Side-chain preferences of a nanobody designed against bacterial arsenate reductase

Bacterial arsenate reductase is an enzyme that reduces arsenate to arsenite. The site considered here centres on an alanine-rich helix and the glycine-containing loop that follows it, flanked by a cluster of aspartates and by a short strand near the C-terminal helix.

The target sequence is: MTPDEIVIWHNPRCSKSRAALERIEARGLTPRVVRYLDTPPPAEEIARVAAAVGGARALIRKAEPEYKGLGLDDPAKDDDALVAAMAATPRLIERPVVLRGGRAVVGRPTEAIDTLL

The starting nanobody, of 124 residues, is: DVQLVESGGGLVQPGGSLRLSCAASGFTFSIYAMGWFRQAPGKEREFIGAIRLKLNFTYYAVSEKGRFTISRDNSKNTLYLQMNSLRPEDTAVYYCAASDSRRYGIGERLFDYWGQGTLVTVSS

The two are predicted to dock like this:
């Protein structure tokens, strides 16, 4: 990833993810689109994003059945464990995520991504 | 026994550059991160960015617009903050910090060890 490149972790079936992509494009920018369910990010990238957004618990989708099924709701589980789980089961990753230059934002609400544009 | 000593602060003109250093000593196996914070007069302490030492990656506050770069010299046990295109609003006391937490994050409460700070003044 280059320092100024914008990347979006995208799910085209998610309205917030589509809104974020549209918002980036409305600014005249062309992001690199990562369909993370099809081409999962490596664990190292997930770890960096988790740190940048404020912790792995800020990145993980808690409504997924795997969250409780894998015991990830246990507060004793550290961020390395949550990152490993997201790498193994990519639907646990919250979307959209917008990345730029070592910074990352979860696009919820959609306008939160403006800090990176 | 963990000690962090910042240096490199001073007066710099707008548009200028400055490199801050943080000399670290007394580290144990349990130190997982080092980072930089700053505090402008009358404001709360603000996260700039950090490095996860064992995982060896850097990350930055979303408010940071790519002007600052964190790096580390393993041979000297020193953390650096390269600041470019400085503006009067960057005037602050800059703090080096370290964390013994396995949790990731940007909050100052995750950082247990702090230097005394170095003043950076950006003015004509």
């Amino acid at each position: 990833m280059t320092p100024d490149e914008i990347v979006i972790w995208h799910n085209p079936r998610c309205s917030k993810s589509r809104a974020a992509l549209e918002r980036i494009e409305a600014r005249g920018l062309t992001p690199r689109v990562v369909r993370y369910l099809d081409t999962p990010p490596p664990a190292e990238e997930i770890a960096r994003v988790a740190a940048a957004v404020g912790g792995a618990r800020a990145l993980i989708r808690k409504a997924e059945p795997e969250y409780k099924g894998l015991g990830l709701d246990d507060p004793a589980k550290d961020d390395d464990a949550l990152v490993a789980a997201m790498a193994a089961t990519p639907r646990l990753i919250e979307r959209p995520v917008v990345l730029r230059g070592g910074r990352a934002v979860v696009g919820r609400p959609t306008e939160a991504i403006d800090t990176l544009l | 026994d963990v000690q962090l000593v910042e240096s490199g602060g001073g007066l710099v003109q707008p548009g200028g550059s400055l490199r801050l250093s943080c000399a670290a000593s007394g580290f144990t196996f349990s130190i997982y991160a080092m980072g930089w914070f700053r505090q402008a007069p009358g404001k709360e302490r603000e996260f700039i960015g950090a490095i996860r030492l064992k995982l060896n990656f850097t990350y930055y506050a979303v408010s940071e617009k790519g002007r600052f770069t964190i790096s580390r010299d393993n041979s000297k046990n020193t953390l650096y903050l390269q600041m470019n295109s400085l503006r009067p609003e960057d005037t602050a006391v800059y703090y080096c910090a370290a964390s013994d937490s396995r949790r990731y994050g940007i909050g100052e409460r995750l950082f247990d060890y702090w230097g005394q700070g170095t003043l950076v003044t950006v003015s004509s």

Residues are numbered sequentially along each chain rather than by an antibody scheme. All structures and effects on binding are computed, and none has been tested by experiment.

In the starting model, the binder's F57 and Y59, in CDR2, and Y104, in CDR3, lie against the target helix between A47 and A52. The binder's R102 forms salt bridges with target D78 and D80, while its framework residues Y60, V62 and K65 meet target G102, V105 and T115, respectively. Each mutant is made from, and compared with, the best design so far, called the working design.

With G105→Y in CDR3, affinity for the target is expected to fall sharply. The glycine only grazes target A51, G54 and G55, and the tyrosine mutant cannot be placed reliably on the target. A large ring may lack room here, or the loop may need the backbone freedom of glycine.

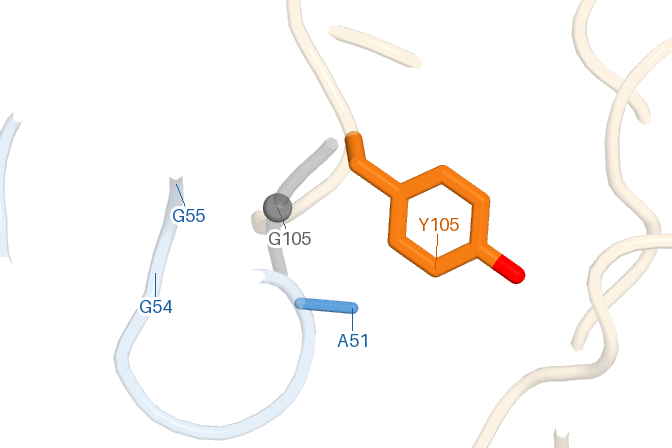
G105→Y beside target A51, G54 and G55, with the old residue in gray, the new one in orange and target residues in blue. In every panel, a dashed line is a polar contact in that particular model; the text follows the consensus of the predictions, so the two can differ.

Introduced into the working design, F57→R greatly loosens predicted binding. The CDR2 phenylalanine rests on target A47, R48 and A51, whereas the arginine mutant has no dependable bound arrangement. Losing a flat, nonpolar cover for the helix is a plausible cause, perhaps aggravated by placing a positive charge near target R48.

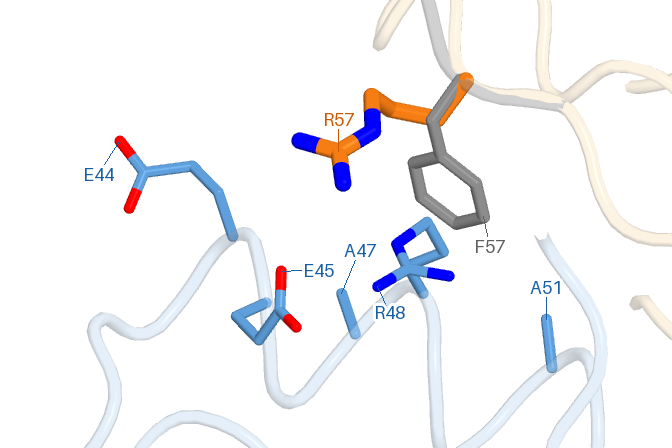
F57→R with target E44, E45, A47, R48 and A51.

Judged against the working design, I106→F in CDR3 confers improved binding in the model. Isoleucine only brushes target A51, A52 and G54, while phenylalanine settles against V53 and G54. The ring appears to reach the end of the helix better than the branched side chain does, and the replacement is carried forward.

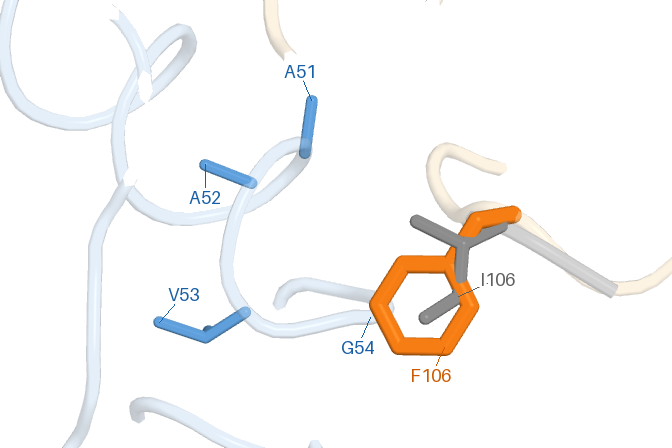
I106→F with target A51, A52, V53 and G54.

Y104→F is predicted to leave the nanobody a much weaker binder. The tyrosine lies against target A47, A50, A51 and D79, and hydrogen-bonds to D79 through its backbone and to D80 through its side chain. Phenylalanine lacks only the hydroxyl, yet no trustworthy complex emerges, so the loss cannot be traced to a particular contact.

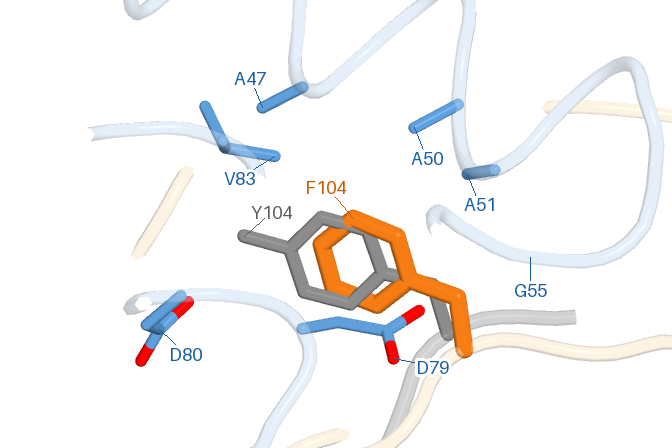
Y104→F with target A47, A50, A51, D79 and D80.

Predicted affinity for the double mutant F57→M/Y104→H drops steeply. Two rings that cover target A47 and A51 give way to a flexible chain and a smaller, more polar ring, and the binder's position becomes uncertain. This mutant alone cannot apportion the loss between the two replacements.

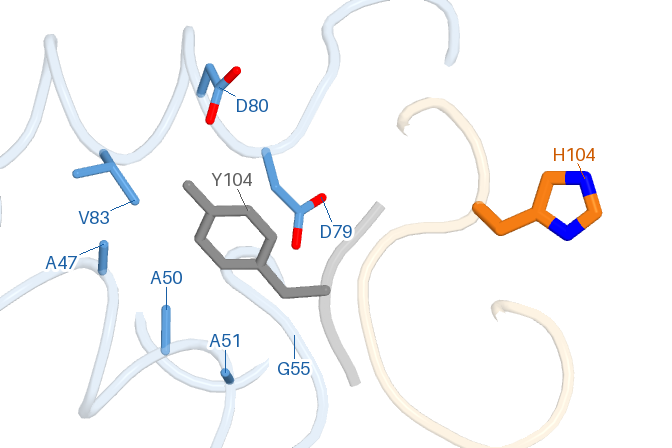
The Y104→H replacement of the double mutant, with target A47, A50, A51, D79 and D80.

With Y59→N in CDR2, computed affinity decreases greatly. Tyrosine covers target A51 and A52, and the asparagine mutant finds no convincing placement. A short polar amide is probably a poor partner for the methyl groups of two alanines.

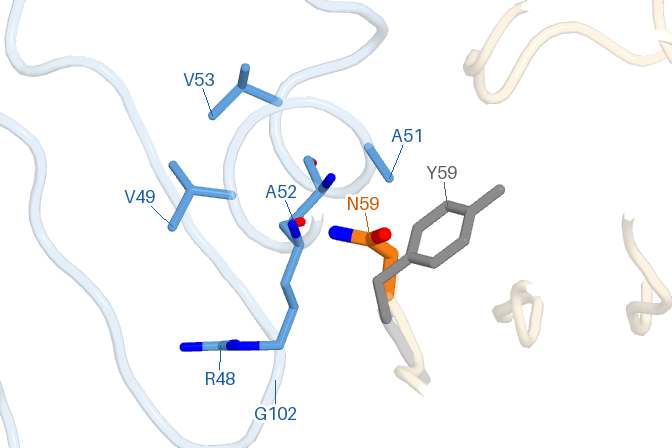
Y59→N with target R48, A51, A52 and G102.

Built into the working design, G105→R markedly weakens modelled binding. The light contact of glycine with target A51, G54 and G55 again gives way to an ill-defined complex. Since a flexible, charged side chain fares as badly as an aromatic one, size or backbone geometry seems the likely constraint.

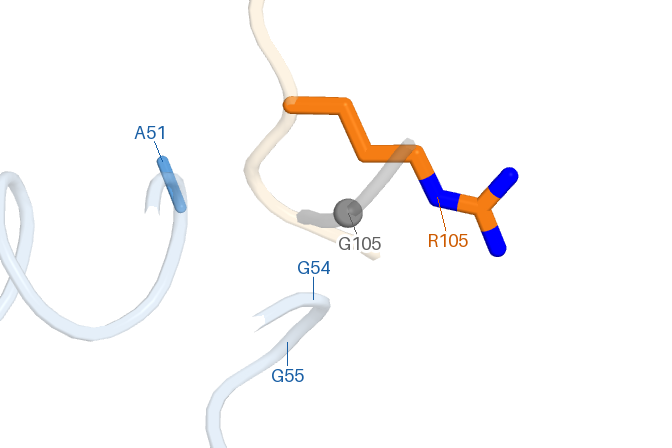
G105→R with target A51, G54 and G55.

Relative to the working design, F106→H confers stronger predicted binding. Phenylalanine lies against target V53 and G54; histidine keeps the G54 contact and hydrogen-bonds to the backbone of A51 and A52. The binder's R102 also gains packing against target D78. Backbone carbonyls at the end of a helix often lack partners, which may make a polar ring useful in this setting. H106 joins the working design.

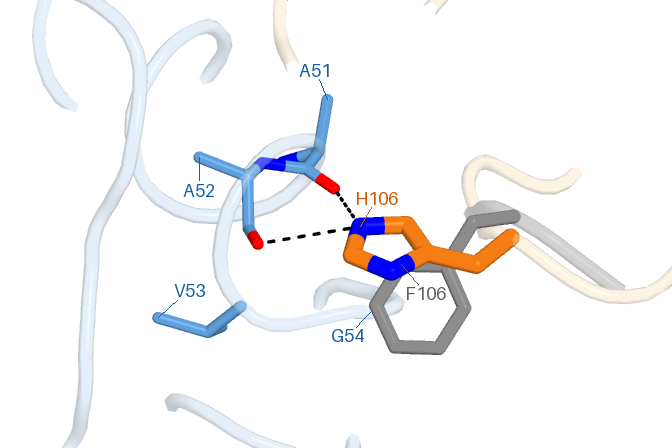
F106→H with target A51, A52, V53 and G54.

Made alongside H106, Y104→F leaves the nanobody a weaker binder in the prediction. The ring retains its contacts with target A47, A50, A51 and D79, and the backbone bond to D79 persists. The hydrogen bond to target D80 disappears, however, as does the packing of binder R102 against target D78. These losses may contribute, without necessarily being the whole explanation.

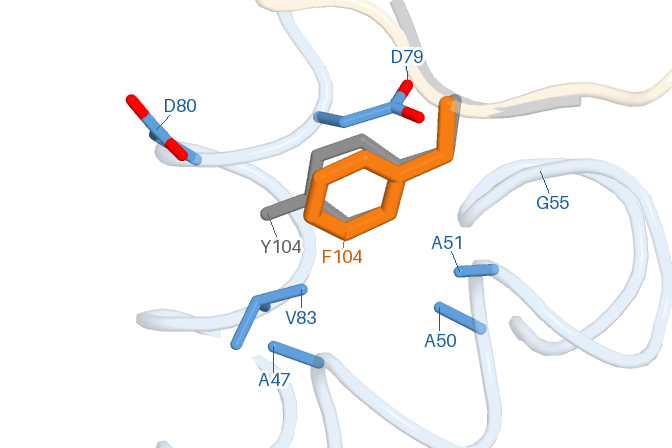
Y104→F in the H106 design, with target A47, A50, A51, D79 and D80.

For Y104→N, predicted affinity goes down substantially. Asparagine keeps the backbone bond to target D79 but loses the bond to D80, and of the four packing partners only A51 remains. A new hydrogen bond from binder R103 to the backbone of target K77 does not compensate. The side chain seems too small and polar to cover the alanine patch.

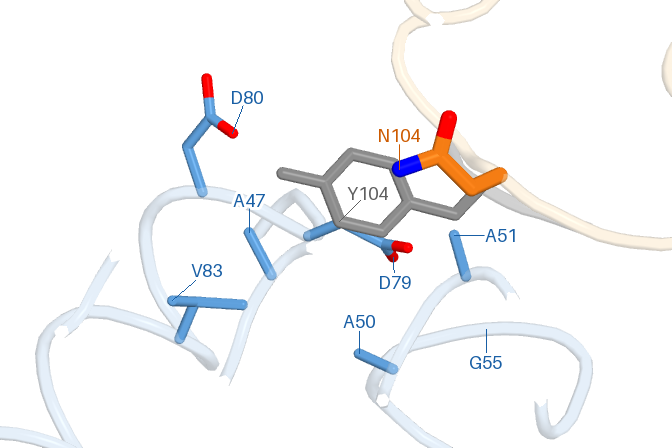
Y104→N with target A47, A50, A51, D79 and D80.

With Y104→L, affinity is expected to stay about the same. Leucine preserves packing with target A47, A50, A51 and D79 and the backbone bond to D79. It makes no bond to target D80, and the binder also loses R102 packing with target D78 and the bond from R103 to target P75. The D80 bond is therefore not indispensable. Binder R103 no longer sits near the like-charged target R57, which may offset the losses. The working design keeps tyrosine.

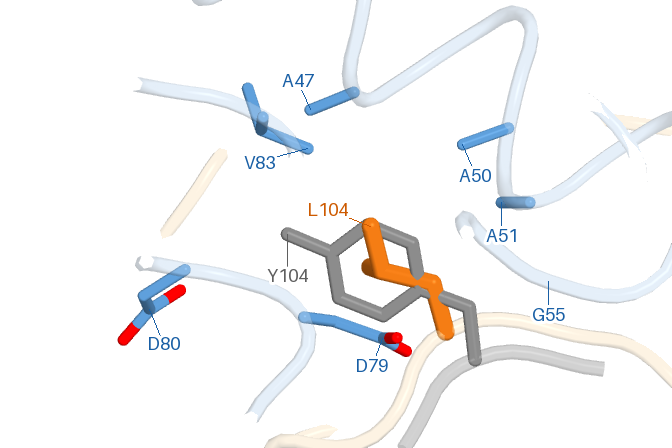
Y104→L with target A47, A50, A51, D79 and D80.

Introduced on its own, F57→M severely loosens predicted binding. Phenylalanine spans target A47, R48 and A51, but methionine supports no reliable model of the complex. Because methionine is also nonpolar, the shape and rigidity of the ring probably matter as well as its hydrophobicity.

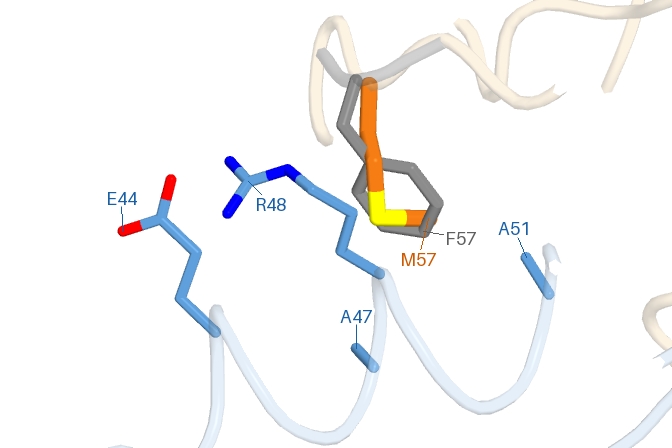
F57→M with target E44, A47, R48 and A51.

Compared with the working design, Y32→R/D100→V confers improved computed binding. Neither position, in CDR1 and CDR3 respectively, touches the target consistently before or after. Elsewhere, binder E64 loses its backbone bond to target R103, and binder R102 its salt bridge with target D78. The contacts do not explain the gain, although a more positive binder might suit the nearby aspartates. Both replacements are carried forward, and neither can be credited alone.

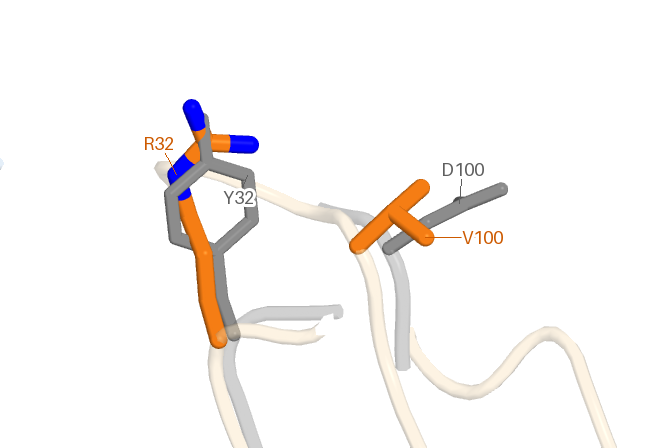
Y32→R/D100→V, with no target residue close enough to be drawn.

On this new background, Y104→F is predicted to make a far weaker binder. Phenylalanine again holds target A47, A50, A51 and D79 and the backbone bond, giving up only the hydrogen bond to D80. Given the earlier tolerance of leucine, that difference does not readily account for so large a penalty.

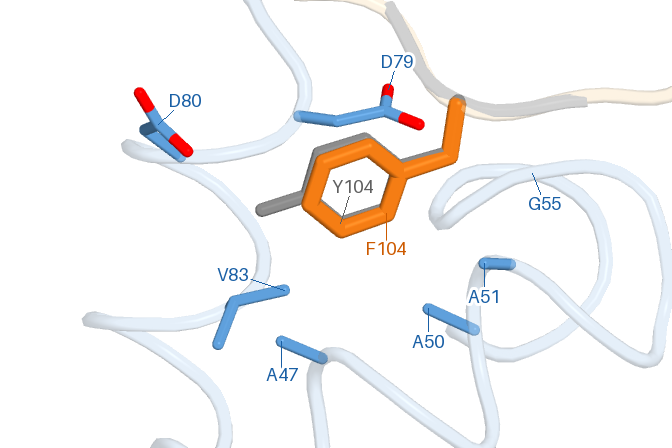
Y104→F in the R32/V100 design, with target A47, A50, A51, D79 and D80.

Predicted affinity for Y59→E goes down. Where tyrosine covers target A51 and A52, glutamate only skims A47, R48 and A51, and the nanobody shifts. Its F57 leaves target A51 and its Y60 leaves target G102, while its R32, K54 and L55 pick up target D78, D80 and V83, respectively. As with asparagine, a smaller polar side chain seems unable to hold CDR2 in place on the alanines.

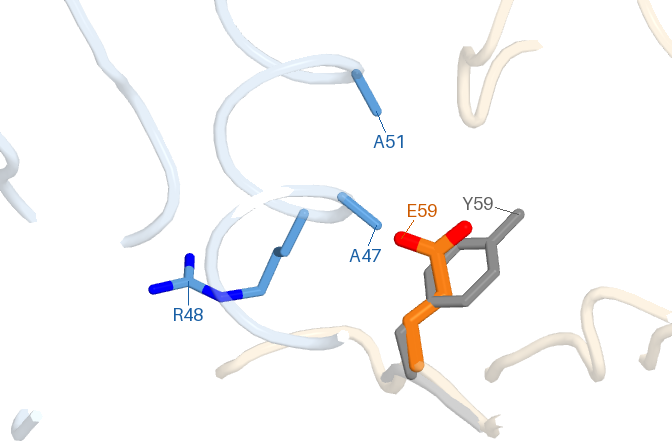
Y59→E with target A47, R48 and A51, the old binder laid onto the new pose.

With the reversion H106→F, modelled affinity is essentially unchanged. Hydrogen bonds to the backbone of target A51 and A52 are exchanged for packing against V53, and the G54 contact remains. Among other adjustments, binder R102 switches its salt bridge from target D80 to D78, and binder E64 regains its bond to target R103. The earlier advantage of histidine thus appears to depend on the surrounding sequence. The working design retains H106.

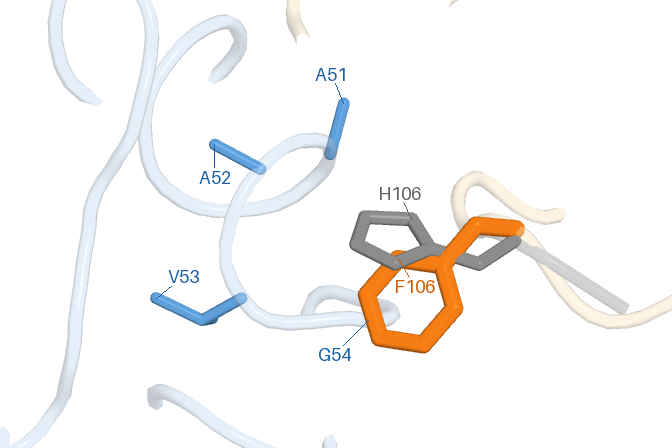
H106→F with target A51, A52, V53 and G54.

Engineered together into the working design, Y104→F/H106→F greatly weakens predicted binding. The nanobody moves, so that its F104 leaves target A50 and lies against D80 and V83 without the hydrogen bond to D80, while its F106 rests on target A51 and A52 without bonding to their backbone. Binder R32, R52 and L55 gain contacts with the target aspartates, but binder F57 and Y59 lose part of their hold on the helix. The single mutants point to Y104→F as the main cause.

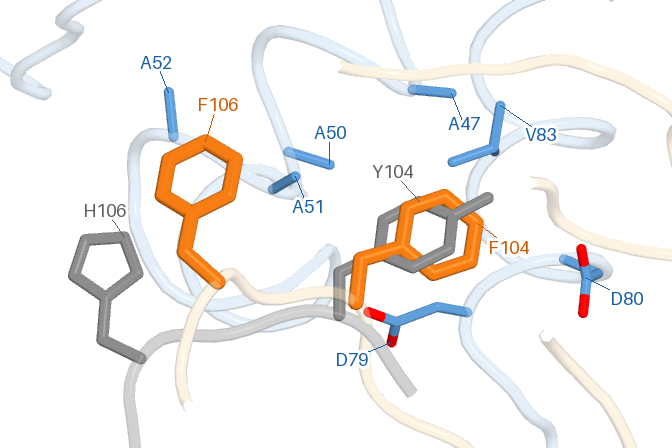
Y104→F/H106→F with target A47, A50, A51, A52, D79, D80 and V83.

The best design of the series carries Y32→R/D100→V/I106→H and is predicted to bind far better than the starting nanobody, with a confidently modelled interface.

Its sequence is: DVQLVESGGGLVQPGGSLRLSCAASGFTFSIRAMGWFRQAPGKEREFIGAIRLKLNFTYYAVSEKGRFTISRDNSKNTLYLQMNSLRPEDTAVYYCAASVSRRYGHGERLFDYWGQGTLVTVSS

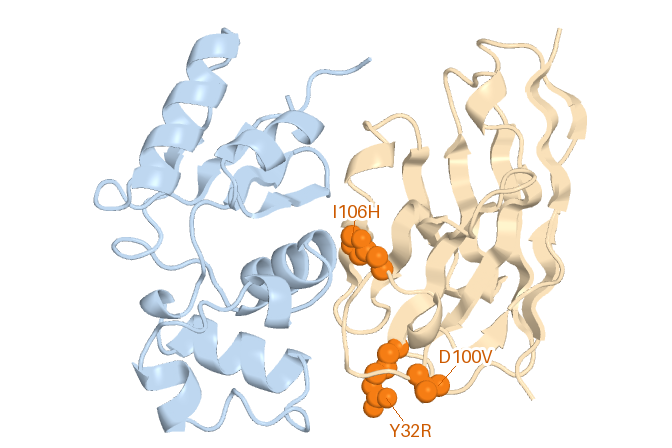
The final complex, with the target in pale blue, the binder in pale orange and the side chains that differ from the start as orange spheres.

The predictions favor a binder that covers the target's alanine-rich helix with broad side chains: F57 and Y59 in CDR2, and Y104 in CDR3, which also reaches target D79 and D80. Leucine is a comparable option at 104 in the one background examined. They favor glycine at binder position 105 and a ring at 106, either histidine to bond with the end of the helix or phenylalanine to pack against it. Around this core, binder R102 pairs with the acidic cluster and framework Y60, V62 and K65 add further contacts, while R32 and V100 help as a pair without steady contact. The changes to avoid, on these predictions, are bulk at 105, loss of the ring at 57, smaller polar or acidic residues at 59, and asparagine or even the seemingly conservative phenylalanine at 104.